Engineer: The target is the flagellar secretion chaperone FliS from Cellvibrionales: MKRRGAAGAYKKISEESLVETADSHELVSLLFRELFNSLSTAEDNFKTGDLVSMRNRITKASRILTGLQGGLDFEHGGEIAGNLAELYGYCIRRLLDSNSKGNVDGVIETKRLMLPIAEAWNTIKK

The starting binder is a nanobody, numbered sequentially along its chain: QVQLVESGGGLVQAGDSLRLSCAASGLPVSLYVMGWFRQAPGREREFVASINLSGTATYGTDSVKGRFAISRDNAKNTMYLQMNSLKPEDTAVYYCAADVAPESEEDYDYWGQGTQVTVSS

Analyst: All the structures and binding outcomes here are computer predictions, not measurements.

Engineer: What happens on changing the binder's tyrosine 32 to isoleucine, in CDR1?

Analyst: The design underperforms the starting sequence in silico. Neither has a reliable modelled placement on the target, so contacts cannot explain the difference. Tyr32 stays.

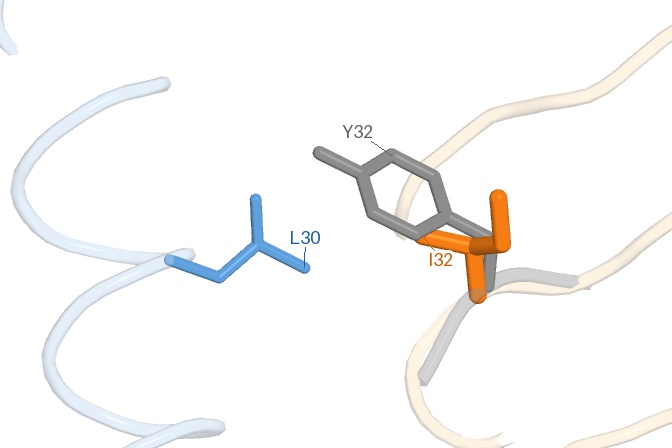
Tyrosine 32 to isoleucine near target Leu30, with the old side chain gray, the new one orange and target residues blue. The close-ups each come from a single predicted structure, whose polar contacts are dashed; only those that persist from model to model count as bonds in the text.

Engineer: And valine 100 to isoleucine, in CDR3?

Analyst: Predicted affinity increases sharply. The binder now settles into a defined position, with Ile100 against the target's Leu31 and Glu34. Isoleucine keeps valine's branch near the backbone and adds one carbon, which may fill this partly hydrophobic helical surface better. This design becomes the parent sequence.

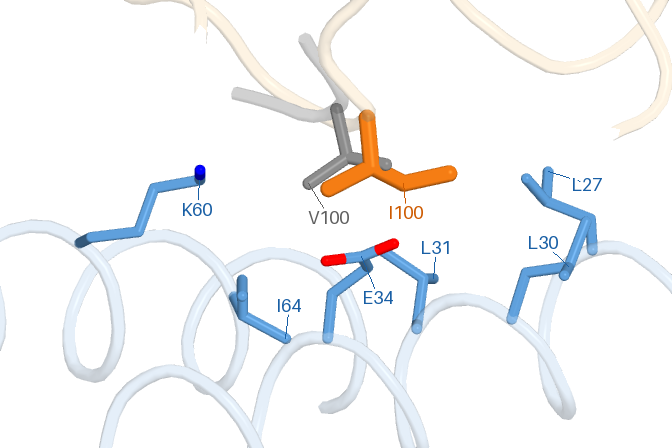
Valine 100 to isoleucine, with target Leu27, Leu30, Leu31 and Glu34.

Engineer: What about leucine 27 to tryptophan in CDR1, together with leucine 53 to valine in CDR2?

Analyst: The modelled interface deteriorates badly. In the parent sequence, binder Leu27 only grazes target Arg33, while binder Leu53 rests on target Leu27. The variant has no dependable placement. Added bulk at 27 or shorter reach at 53 could be responsible, and neither replacement is kept.

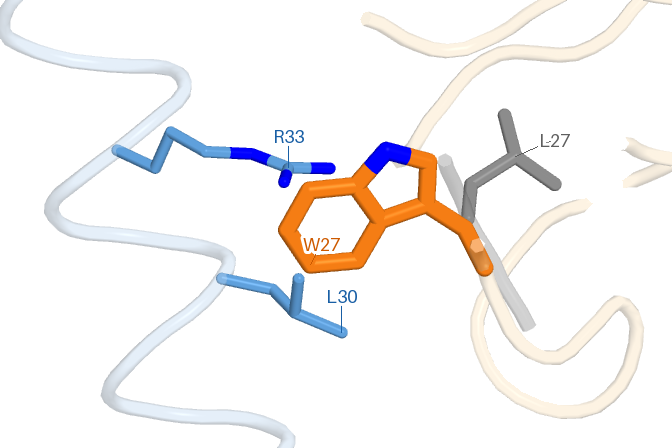
Binder leucine 27 to tryptophan, with target Leu30 and Arg33.

Engineer: How does tyrosine 32 to histidine fare?

Analyst: It underperforms in silico by a wide margin. Tyr32 lies against the target's Leu30 and Glu34 and hydrogen-bonds to Arg33 and Glu34. With histidine, the binding position becomes uncertain. The smaller ring probably cannot supply both the packing and the polar reach, so tyrosine remains.

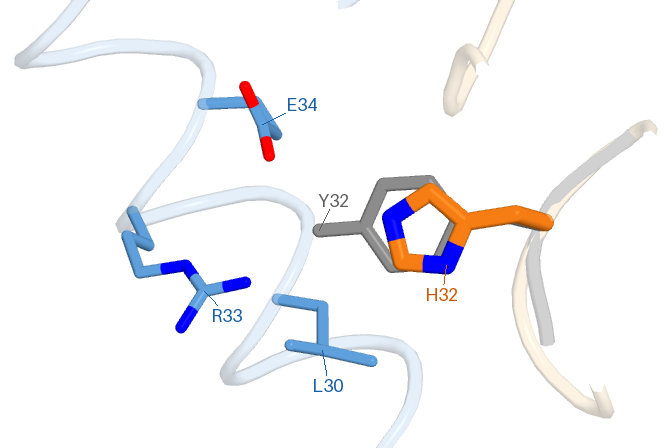
Tyrosine 32 to histidine, with target Leu30, Arg33 and Glu34.

Engineer: Suppose we pair proline 28 to tryptophan in CDR1 with glutamate 103 to threonine in CDR3?

Analyst: Predicted affinity decreases steeply. Pro28 touches target Leu30, and Glu103 lies along target Arg63 and forms a salt bridge with it. The variant cannot be placed reliably. Losing proline's rigidity or glutamate's long side chain might matter, but the effects are inseparable here. Both replacements are dropped.

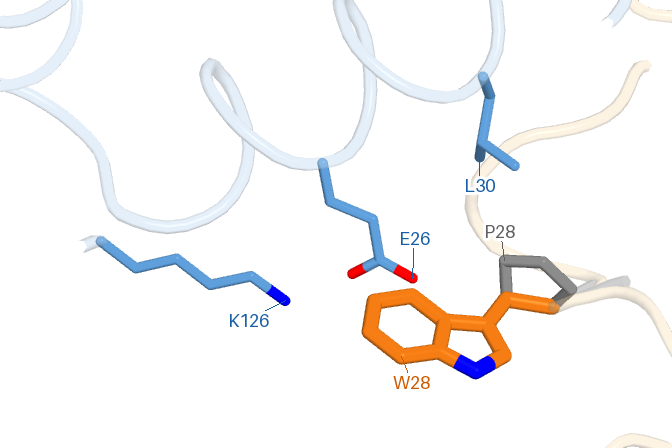
Proline 28 to tryptophan, with target Glu26 and Leu30.

Engineer: What does alanine 101 to leucine do in CDR3?

Analyst: The modelled interface improves greatly. Ala101 offers only a backbone hydrogen bond to target Arg63. Leucine keeps that bond and also reaches the target's Leu31 and Ile64, probably burying hydrophobic surface that a methyl group leaves uncovered. Leu101 joins Ile100 in the parent sequence.

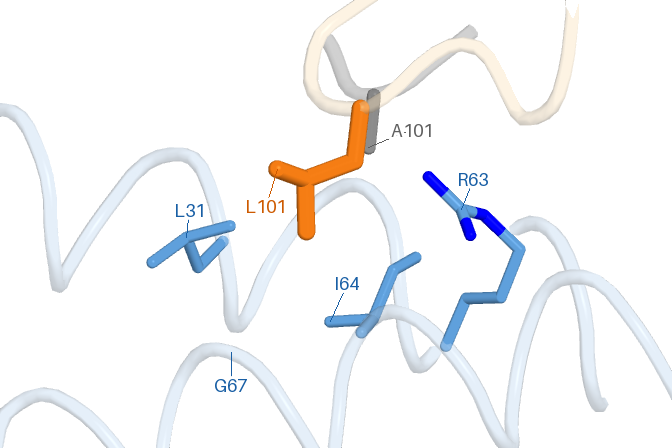
Alanine 101 to leucine, with target Leu31, Arg63 and Ile64.

Engineer: With Leu101 present, what about taking isoleucine 100 to valine?

Analyst: That design underperforms heavily in silico. Valine still meets the target's Leu31 and Glu34, and even adds Ile64, so the contacts do not account for the drop. Touching more residues need not mean fitting them better. Ile100 is retained.

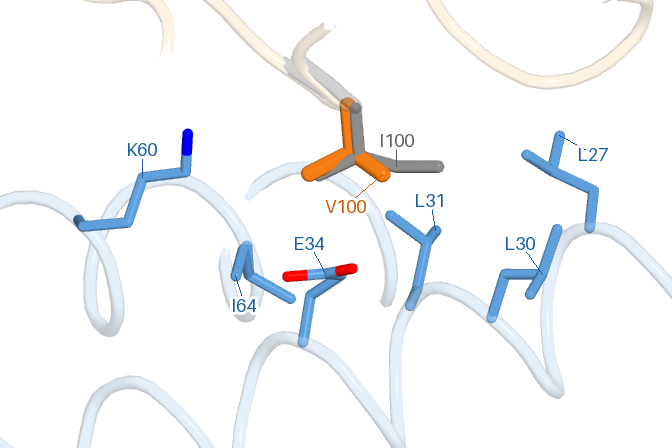
Isoleucine 100 to valine, with target Leu31, Glu34 and Ile64.

Engineer: And tyrosine 32 to phenylalanine?

Analyst: There is a large decrease in predicted affinity, and the binder no longer has a well-defined position. Phenylalanine preserves the ring that packs against the target's Leu30 and Glu34 but lacks the hydroxyl. That suggests tyrosine's hydrogen bonding at Arg33 and Glu34 is important, and the parent sequence keeps it.

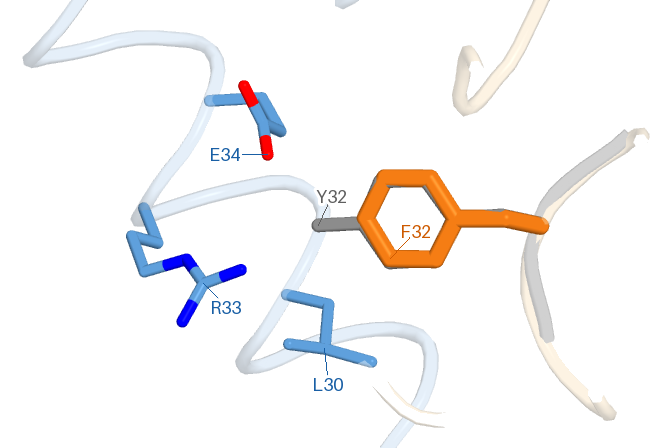
Tyrosine 32 to phenylalanine, with target Leu30, Arg33 and Glu34.

Engineer: What comes of serine 30 to arginine in CDR1, combined with glutamate 103 to lysine?

Analyst: This design outperforms the parent sequence in silico. Ser30 has no consistent partner, whereas Arg30 forms salt bridges with the target's Asp23 and Glu26. Position 103 lies against target Arg63 both before and after, despite the charge reversal. The new salt bridges are a plausible explanation, although neither replacement is tested alone. Both carry forward.

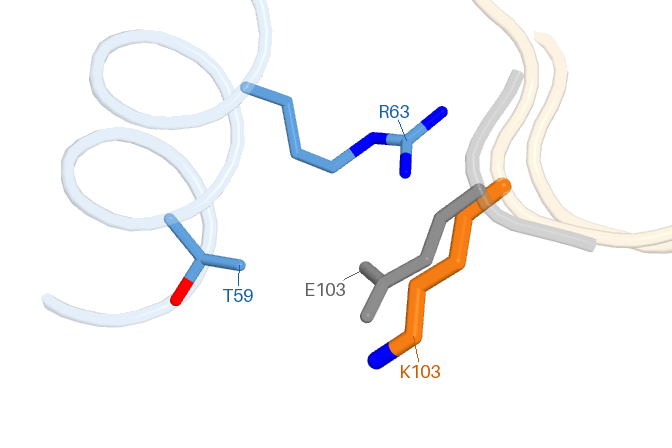
Glutamate 103 to lysine, with target Thr59 and Arg63.

Engineer: How about isoleucine 100 to leucine?

Analyst: Predicted affinity decreases. In the current parent sequence, Ile100 contacts the target's Leu27, Leu30, Leu31 and Glu34. Leucine loses target Leu27, and binder Tyr32 stops packing against Glu34. The two side chains are isomers, so the position of the branch seems to matter. Isoleucine stays.

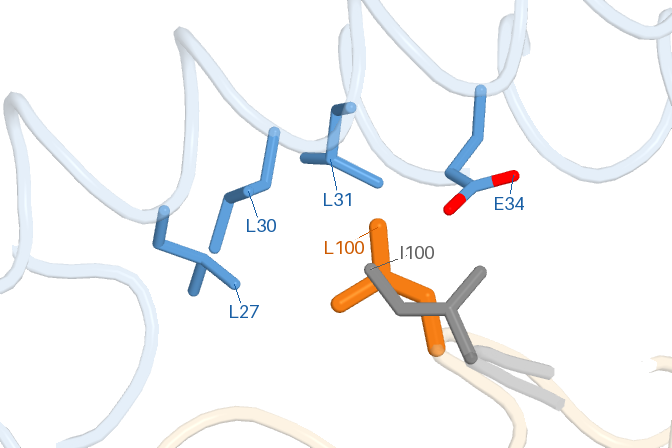
Isoleucine 100 to leucine, with target Leu27, Leu30, Leu31 and Glu34.

Engineer: What if we change the binder's leucine 31 to glutamine, in CDR1, and leucine 101 to threonine?

Analyst: The modelled interface deteriorates substantially. Binder Leu31 sits against the target's Glu26, Leu27 and Leu30. Glutamine still touches both leucines and hydrogen-bonds to Glu26 and the backbone of Asp23. Thr101 makes backbone hydrogen bonds to the target's Lys60 and Arg63 but gives up the packing on target Leu31 and Ile64. The extra polar bonds apparently fail to repay the lost hydrophobic burial, though the blame cannot be divided. Both binder leucines remain.

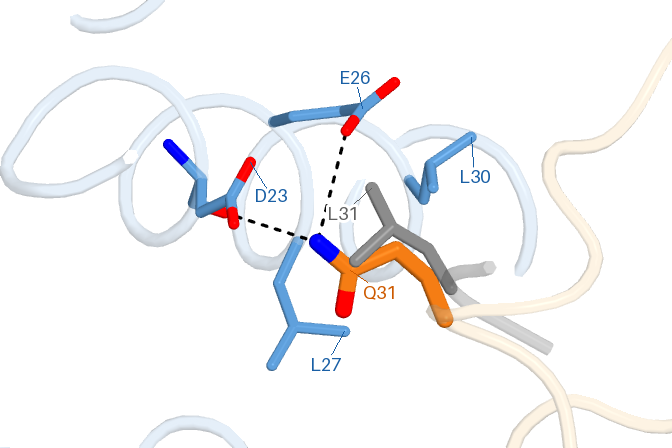
Binder leucine 31 to glutamine, with target Asp23, Glu26, Leu27 and Leu30.

Engineer: And proline 28 to arginine alongside isoleucine 100 to valine?

Analyst: Predicted affinity decreases markedly. Arg28 leaves proline's contact with target Leu30 and merely brushes Glu26, while Val100 exchanges target Leu27 for Ile64. Binder Asp99 and Asp107 gain salt bridges to target Arg63. However, binder Gly26 loses its backbone hydrogen bond to Arg33, Tyr32 its packing on Glu34, and Leu101 its packing on Ile64. Both loops seem to sit differently, and the pair is discarded.

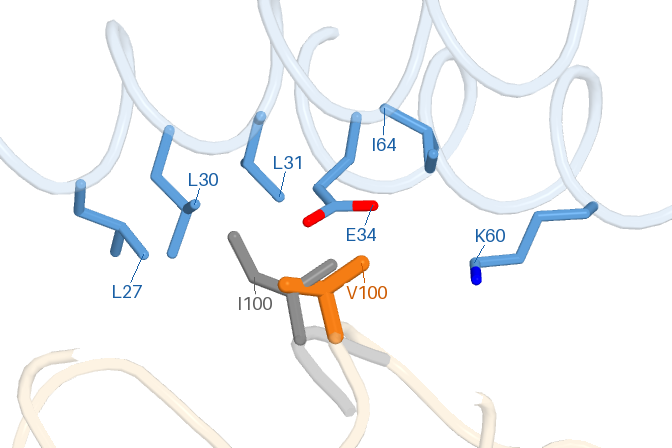
Isoleucine 100 to valine, with target Leu27, Leu30, Leu31, Glu34 and Ile64.

Engineer: What is the result of isoleucine 100 to phenylalanine?

Analyst: It strongly underperforms in silico. Isoleucine's fit among the three target leucines and Glu34 gives way to an uncertain placement of the whole binder. A broad, rigid ring is probably the wrong shape for this space, so the parent sequence is unchanged.

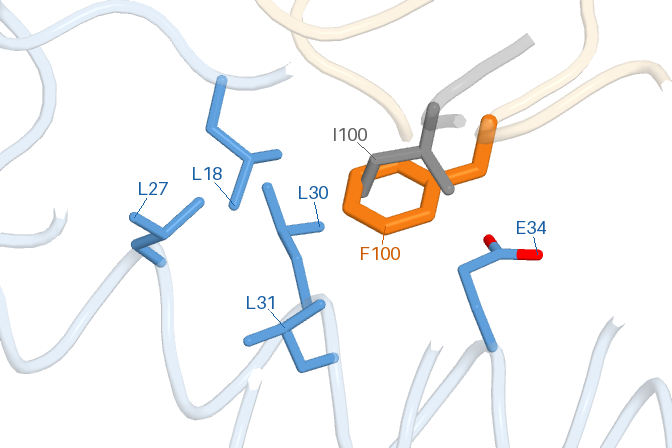
Isoleucine 100 to phenylalanine, with target Leu27, Leu30, Leu31 and Glu34.

Engineer: And isoleucine 100 to valine by itself, on this parent sequence?

Analyst: The modelled interface deteriorates severely. Valine keeps the target's Leu31 and Glu34 but misses Leu27 and Leu30, and binder Tyr32 no longer packs against Glu34. This replacement alone is therefore enough for a large loss, so the Arg28 design says little about arginine. Ile100 stays, its extra carbon apparently important to the fit.

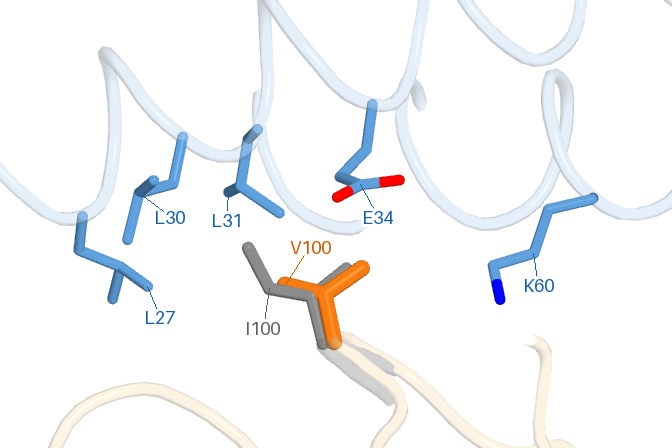
Isoleucine 100 to valine, with target Leu27, Leu30, Leu31 and Glu34.

Engineer: How does tyrosine 32 to histidine behave in this background?

Analyst: Predicted affinity decreases. This time the binder keeps a defined position, but His32 touches only target Leu30, without tyrosine's packing on Glu34 or its hydrogen bonds to Arg33 and Glu34. Binder Leu53 also loses target Leu27, and Lys103 loses Arg63, which suggests that Tyr32 helps seat the other loops. It is retained.

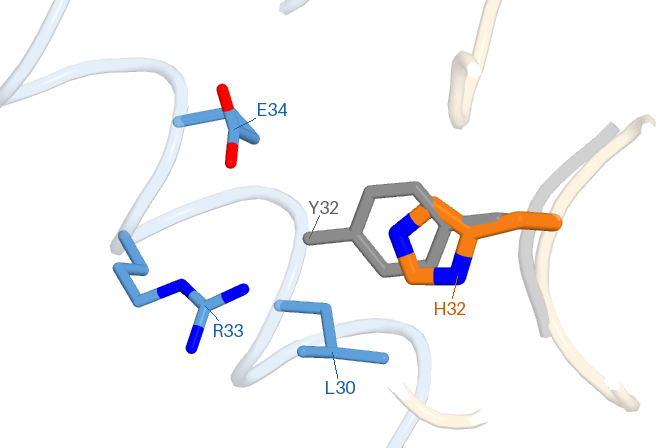
Tyrosine 32 to histidine, with target Leu30, Arg33 and Glu34.

Engineer: What about lysine 103 to arginine?

Analyst: Predicted affinity is essentially unchanged. Either side chain lies against target Arg63, so arginine's guanidinium group seems to add nothing useful. Lys103 stays.

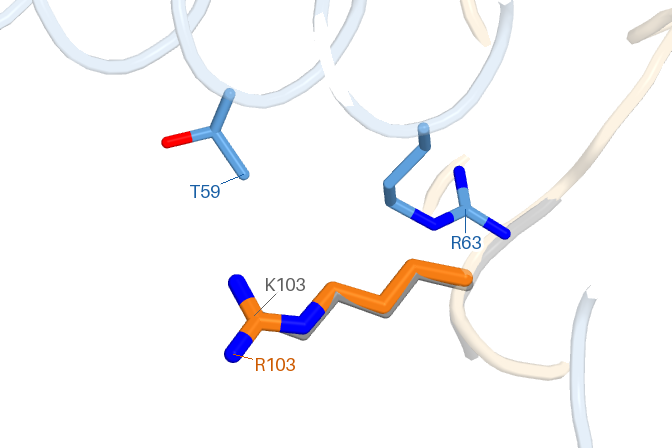
Lysine 103 to arginine, with target Thr59 and Arg63.

Engineer: Which design is best overall?

Analyst: The one carrying serine 30 to arginine, valine 100 to isoleucine, alanine 101 to leucine and glutamate 103 to lysine. It far outperforms the starting sequence in silico and has a confidently modelled interface.

Its sequence is: QVQLVESGGGLVQAGDSLRLSCAASGLPVRLYVMGWFRQAPGREREFVASINLSGTATYGTDSVKGRFAISRDNAKNTMYLQMNSLKPEDTAVYYCAADILPKSEEDYDYWGQGTQVTVSS

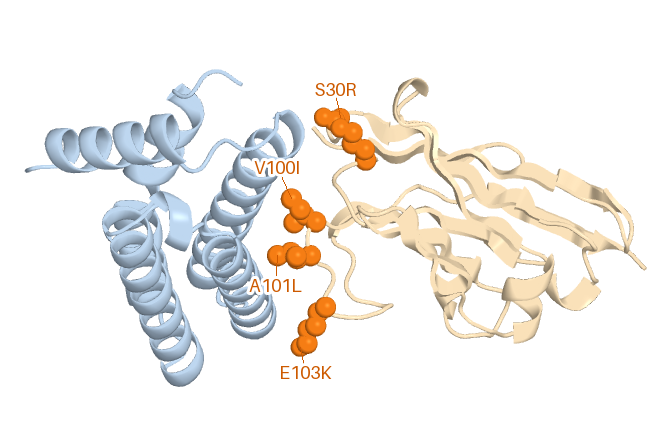
The whole final complex, with the target pale blue, the binder pale orange and side chains that differ from the start as orange spheres.

Engineer: So what does this target want from a binder?

Analyst: The predictions favor closely fitted aliphatic side chains over the helical patch formed by the target's Leu27, Leu30, Leu31 and Ile64. Binder position 100 prefers isoleucine to valine, leucine or phenylalanine, and 101 prefers leucine to alanine. Binder Pro28, Leu31 and Leu53 complete the hydrophobic cover, although they are only ever replaced in pairs with other residues. At 32, tyrosine is favored, combining a ring against target Leu30 with hydrogen bonds to Arg33 and Glu34.

Around that core, the best model has complementary charges: binder Arg30 meets target Asp23 and Glu26, binder Asp99 meets Lys60, and binder Asp109 meets Arg57 and Lys60, despite lying near the like-charged Glu34. Binder Tyr110 also hydrogen-bonds to Glu34, and the backbone at 101 and 102 holds target Arg63. Position 103 accepts lysine or arginine about equally.

The predictions argue against changing the size or branching at 100, removing the hydroxyl or shrinking the ring at 32, and making binder positions 31 and 101 polar together, even when that adds hydrogen bonds.